Mutating a minibinder against a dehydrogenase NAD-binding domain

A phenylalanine on one of the target's helices marks this site, with binder side chains gathered around its ring. The target is an aspartate/homoserine dehydrogenase NAD-binding domain-containing protein from Alphaproteobacteria, and the binder has 63 residues.

Target sequence: MTEDINVALVGLGRIGSQFATSLARQIDQRAKAINIVAVAEQDPNSETAQMFADDDVPVYTDAAEIVELSDEVDIIFDLTGVPSVTQDLRDSLEMTGNRHTVVVPEVVARLLWEFLEEGVPLLAPIR

Starting binder: MIRERFEGITSEHGRTALRLYEWADRLFAEKLAAHPGSRELRRKVRRAEEVLEDFVYEEAERP

Co-folded model of the target and the binder:
Amino acid sequence: MTEDINVALVGLGRIGSQFATSLARQIDQRAKAINIVAVAEQDPNSETAQMFADDDVPVYTDAAEIVELSDEVDIIFDLTGVPSVTQDLRDSLEMTGNRHTVVVPEVVARLLWEFLEEGVPLLAPIR
Amino acid sequence: MIRERFEGITSEHGRTALRLYEWADRLFAEKLAAHPGSRELRRKVRRAEEVLEDFVYEEAERP
């Protein structure tokens, strides 16, 4: 039995935007086993954040709002590259009693991104 | 999967991290199938699996 993984993305700067875009493309091109259920980006003018809002994905300006989603989020990808952000998210989750949600630091997300960057465009190479 | 690496993971954080590992492993298998003779890709996958395994065990020990 396969259960979908609900993920939230924190930080849509240069690296975060590339990761988020690559992940969203992979989800669209495969049977979905992972869902992007929220993103957090401080810059209201972020083009990437606007793309998610256009797809009806909640966009927050404060990552703490993602912690309030609680059980709805399995994984938070911290794409900021700021070590204190990862620890702050973990502390907030602990404070709310959430022992389920896992925070993935940027260094691990970048590793996964290497495999997302090329995509698996089996059905849509095109013109 | 009963490999020693994941046999004792029972914590909620560990099980969640393991779900990420399993998702990533399917992605890696897809890439390997698309490039069956690539030694470079096999090395990249092996390294990635080691990093993710470490991450899973780290999360399993988190209070």

Every structure here is predicted, and every effect on binding is calculated from those models rather than measured.

At the start, the binder's second and third helices surround that ring, target F115, and cover nearby hydrophobic residues. Binder H13 and T16 hydrogen-bond to a target loop, while binder R19 and E59 form salt bridges with target D74 and R90. Each step mutates the current lead, meaning the best design so far.

Step 1 makes E30H, K31M and A48T, and the modelled interface is essentially unchanged. Position 30 trades its salt bridge with target R30 for contact with target I126, and M31 lies against target F115 instead of hydrogen-bonding to its backbone. A new salt bridge from binder K44 to target E114 may offset those polar losses. The starting design remains the lead.

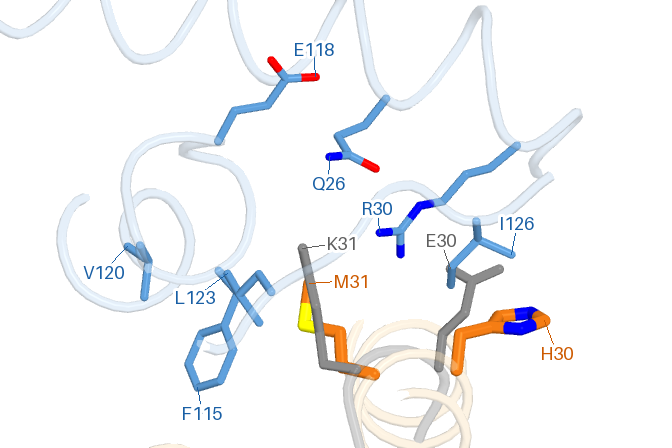
K31M and E30H near target R30, F115 and I126, with old side chains gray, new ones orange and target residues blue. Throughout, dashed lines are the polar contacts of just the one model drawn; only those that persist from model to model count as bonds in the text.

Step 2 combines A24E, E30F and A48K, for a large predicted loss. The variant cannot be placed reliably, so its contacts are unknown. Both alanines faced hydrophobic target residues, A24 grazing L112 and A48 meeting L111 and F115, so burying charges there is a plausible cause.

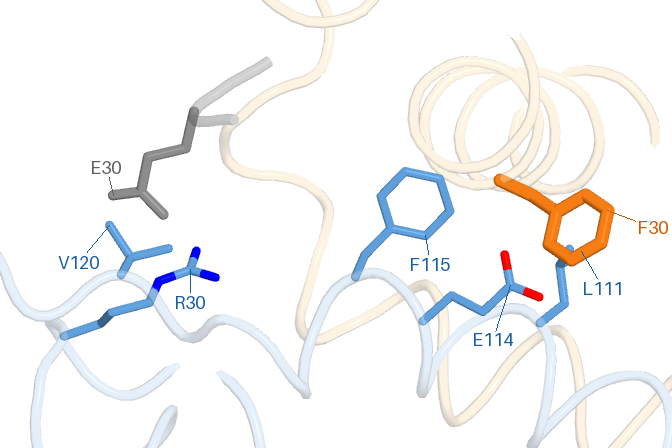
E30F, overlaid on the earlier design's pose, with target R30, F115 and V120.

Step 3 tries R19H, F28V and A48I, which the calculation treats as neutral. H19 loses the arginine's salt bridge to target D74 and its hydrogen bond to the target D4 backbone. V28 still touches target F115, and I48 additionally reaches target L112, so extra packing may compensate. The mutations are not kept.

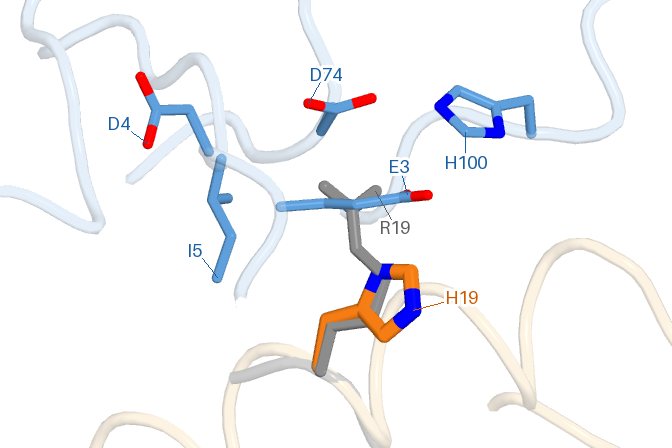
R19H beside target D4, I5 and D74.

With L20V, F55W and R62D in step 4, the modelled interface deteriorates sharply. V20 still meets target I75 and W55 adds target V108, but D62 lets go of target R90. Binder H13 also loses its backbone pairing with target R99, and binder T16 a hydrogen bond to target H100, suggesting a poorer fit along that loop.

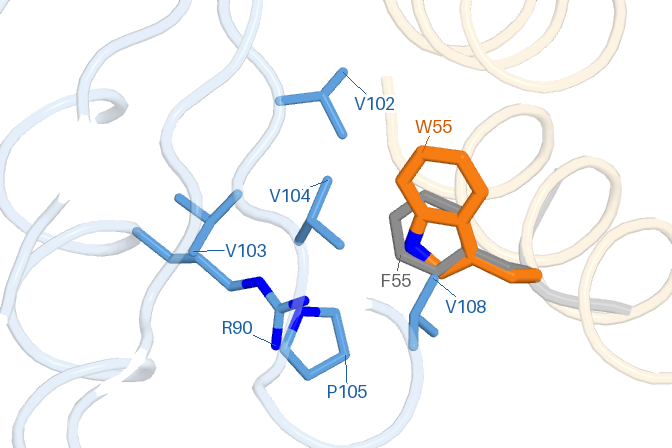
F55W among target V102, V104, P105 and V108.

Step 5, with T16S, L20F and F55W, is disfavored by the calculation. S16 preserves the threonine's hydrogen bonds but not its packing against target D74. F20 extends from target I75 to F77, V104 and L112, while W55 exchanges contact with target P105 for a hydrogen bond to the target V103 backbone. These richer contacts do not readily explain the loss.

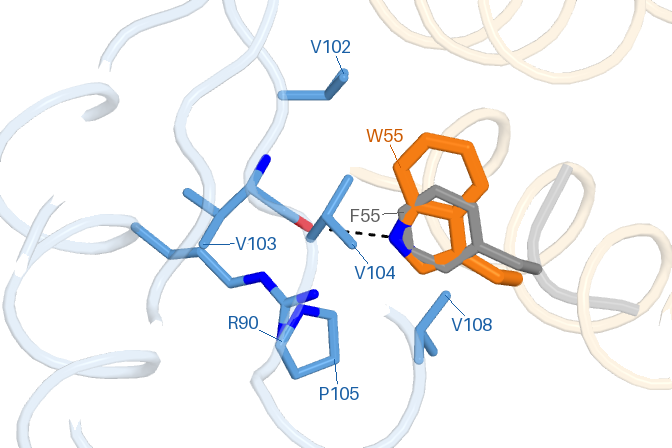
F55W beside target V102, V103 and V104.

Step 6 introduces H35F, V45I and A48T, giving a predicted gain. In the binder's loop, H35 had no stable partner, whereas F35 rests on target G119 and V120. I45 and T48 both touch target F115. The nonpolar ring plausibly helps by extending the interface onto a target loop, although its effect is not isolated. This variant becomes the current lead.

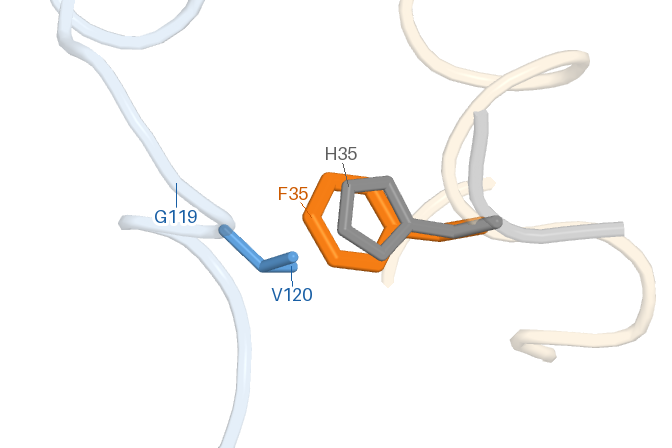
H35F next to target G119 and V120.

In step 7, E12D, F35M and T48Y bring a predicted loss. D12 stays against target R99, and Y48 adds packing with target L111 and E114 and a hydrogen bond to the latter. M35, however, leaves target G119 and V120. A flexible methionine may settle on that loop less readily than a flat ring.

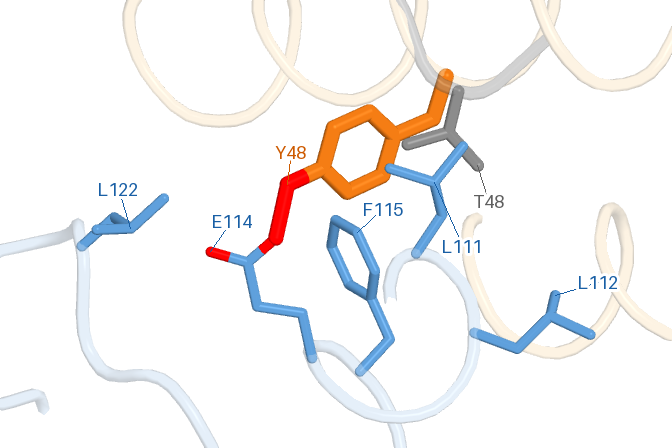
T48Y among target L111, E114 and F115.

Step 8 makes F35Y, L52N and R62I and is strongly disfavored by the calculation. No trustworthy arrangement of the complex emerges. In the lead, binder L52 lightly brushes target V108 and L112, hydrophobic surroundings where an asparagine could lack hydrogen-bond partners, but either other mutation may share the blame.

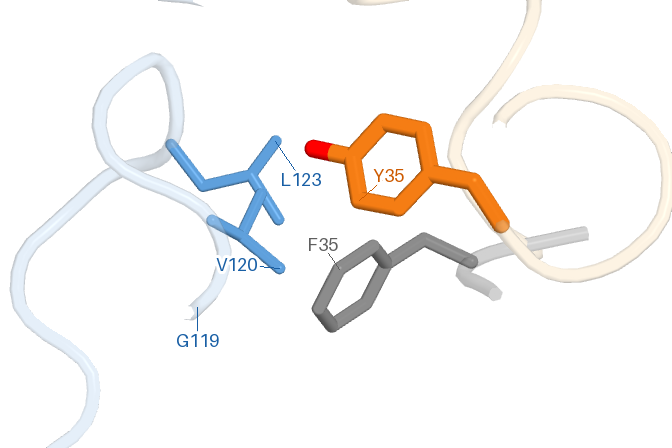
F35Y, overlaid on the earlier design's pose, near target G119, V120 and L123.

Step 9 brings in H13F, L27Y and K31Y, and the modelled interface deteriorates. F13 retains the histidine's packing, but the hydrogen bonds to target R99 disappear. Y27 gains a bond to the target F115 backbone, while Y31 loses the lysine's bonds to the backbone of target E117 and G119. Binder F35 also loses its contacts, perhaps crowded out by the new rings.

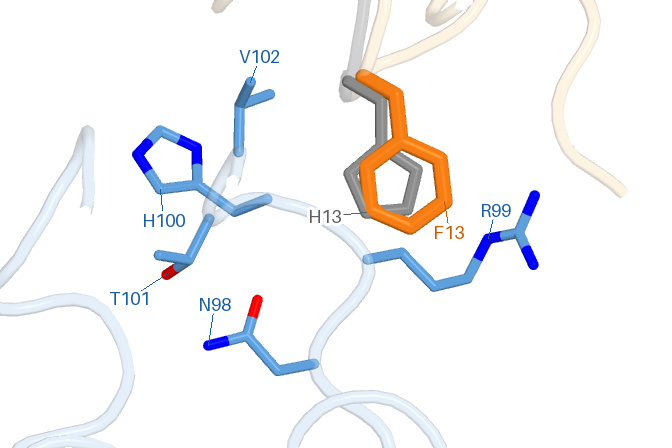
H13F beside target R99, H100 and V102.

L27I, E30D and T48I, in step 10, produce a large predicted loss. Binder L27 sat against target F115 and L116, but I27 only skims target R30 and F115, possibly because it branches closer to the backbone. Position 30 switches from target Q26 and K32 to a salt bridge with target R30, and I48 stays on target F115. Binder K31 also loses its bond to target E117.

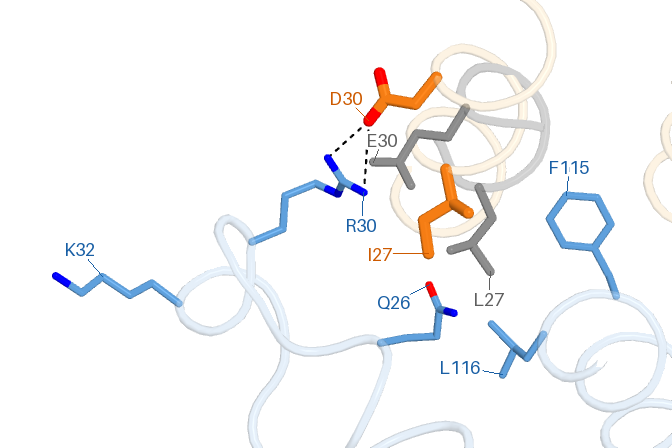
L27I and E30D near target Q26, R30, K32, F115 and L116.

Step 11 tries F35S, K44Y and I45G, which the calculation disfavors. Y44 moves from target L122 to L111, E114 and F115, but S35 loses the target loop and G45 hardly reaches target F115. Shrinking these two side chains probably sacrifices useful packing, and glycine may also loosen the binder's third helix.

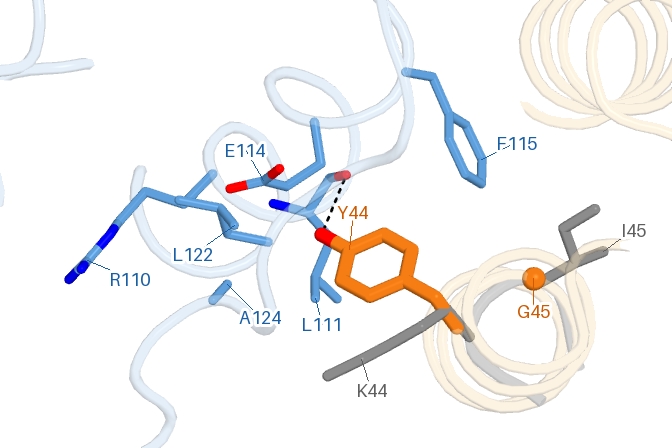
K44Y and I45G near target L111, E114, F115 and L122.

For step 12, F35Y, K44Q and R62E yield a predicted loss. Y35 keeps the ring's contacts and adds a hydrogen bond to the target G119 backbone, and Q44 shifts from target L122 to P121 and L123. E62 fails to engage target R90 despite its opposite charge. Binder H13 and T16 each lose a hydrogen bond at target R99 and H100, respectively, which may matter more than the bond gained.

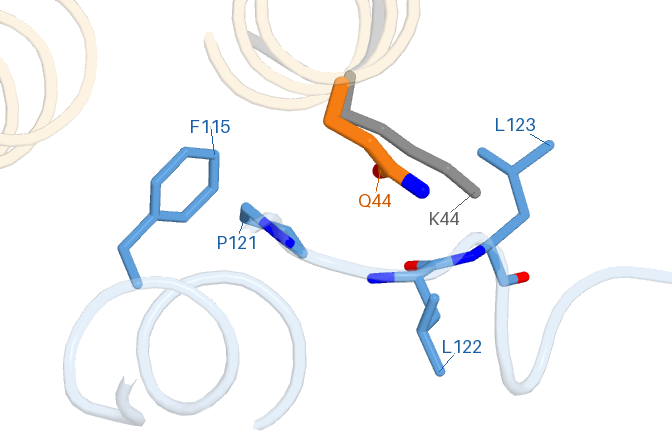
K44Q beside target P121, L122 and L123.

After L27P, L41P and E59M in step 13, the modelled interface deteriorates severely. P27 no longer reaches target L116, P41 leaves target F115, and M59 cannot keep the salt bridge with target R90. Both prolines fall in binder helices and, lacking a backbone amide hydrogen, may distort them.

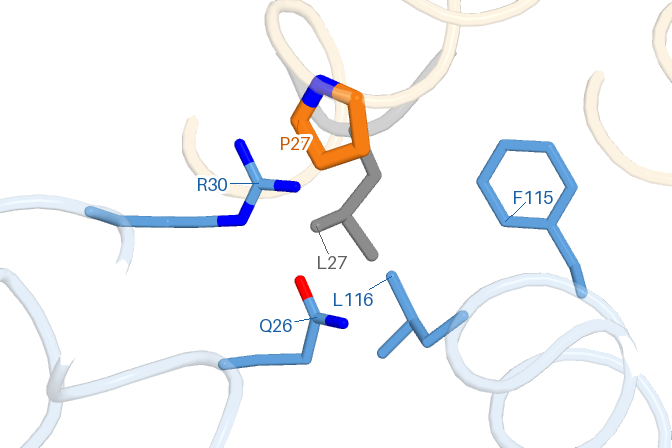
L27P near target R30, F115 and L116.

Step 14 makes H13R, E30D and I45K and is favored by the calculation. R13 keeps the backbone pairing with target R99 and now hydrogen-bonds to the backbone of target N98 and T101. Arginine's reach and multiple donors seem suited to that loop's carbonyls, though the credit cannot be separated. D30 gives up target Q26 and K32, while K45 still lies against target F115, presumably through its hydrocarbon stem. All three mutations enter the current lead.

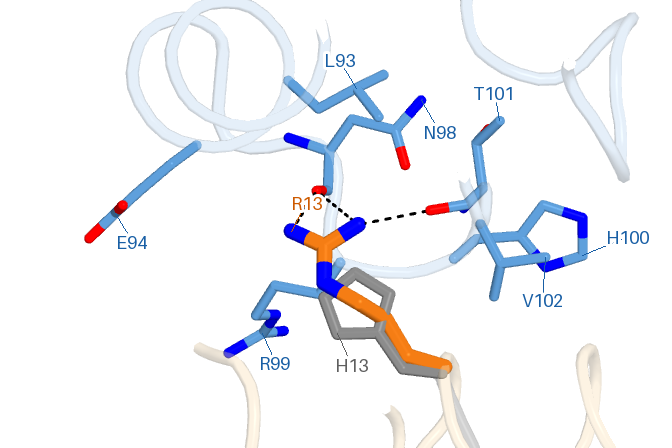
H13R beside target N98, R99, T101 and V102.

Step 15 tests R13Y, E40A and K44R, and the result is a predicted loss. Y13 holds most of the arginine's contacts but not the bond to target T101, a possible cause. A40, at a previously unengaged position, just grazes target L123, and R44 preserves the salt bridge with target E114.

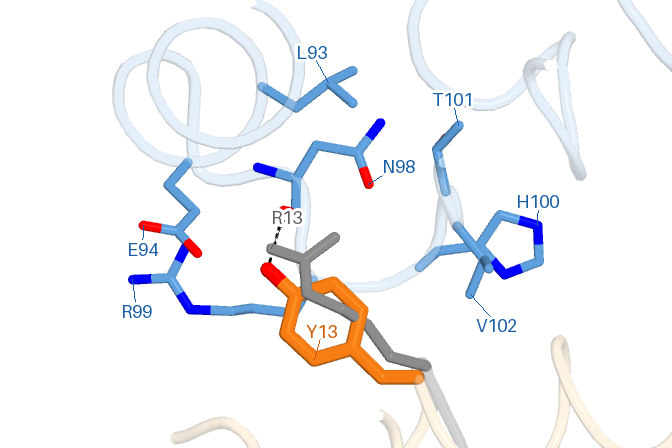
R13Y near target N98, R99 and T101.

Step 16 combines R13Y, D30L and F35A, with a large predicted loss. Y13 again misses target T101, L30 scarcely meets target R30, and A35 abandons target G119, V120 and P121. Since step 15 shares R13Y, the deeper drop probably reflects the other mutations, most plausibly the missing ring.

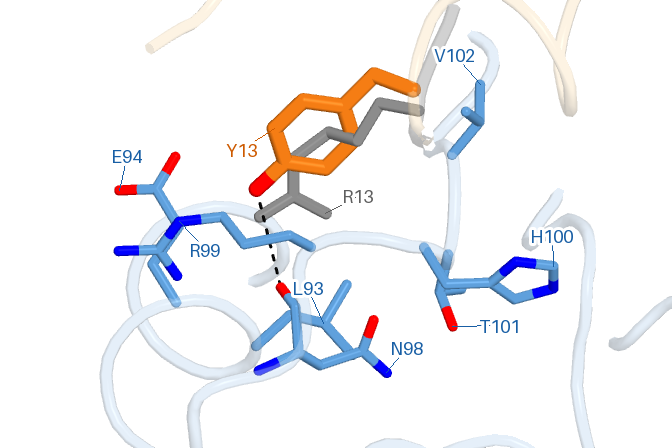
R13Y with target N98, T101 and V102.

The best design overall comes from step 14 and differs from the start by H13R, E30D, H35F, V45K and A48T.

Final binder: MIRERFEGITSERGRTALRLYEWADRLFADKLAAFPGSRELRRKKRRTEEVLEDFVYEEAERP

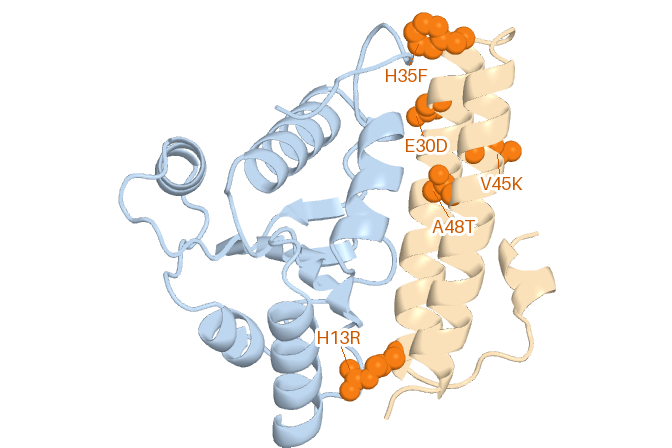
The whole final complex, with the target pale blue, the binder pale orange and side chains that differ from the start as orange spheres.

The predictions favor a binder with a hydrophobic center and polar anchors at its edges, although mutations always came in groups, so preferences at single positions are inferences. Binder F28, L41 and the lysines at 31, 44 and 45 enclose target F115. Binder L20, W23 and L27 cover target I75, F77, L23 and L116, and binder F55 lies along the target strand from V102 to V104. The models favor keeping leucine at 27 and placing phenylalanine at 35, against the target loop from G119 to P121.

At the edges, they favor arginine at 13 and threonine at 16 for hydrogen bonds to the target backbone from N98 to T101. Salt bridges from binder R19, K44 and E59 to target D74, E114 and R90 complete the rim, whereas position 30 appears not to need a partner.

The calculations argue against proline or glycine in the contacting helices, charged or strongly polar side chains at 24 and 52, lysine or tyrosine at 48, and phenylalanine or tyrosine at 13. Variants that replace F35, or pair tryptophan at 55 with a change at 20, are also disfavored. So is every variant replacing binder R62, even though it sits beside the like charge of target R90.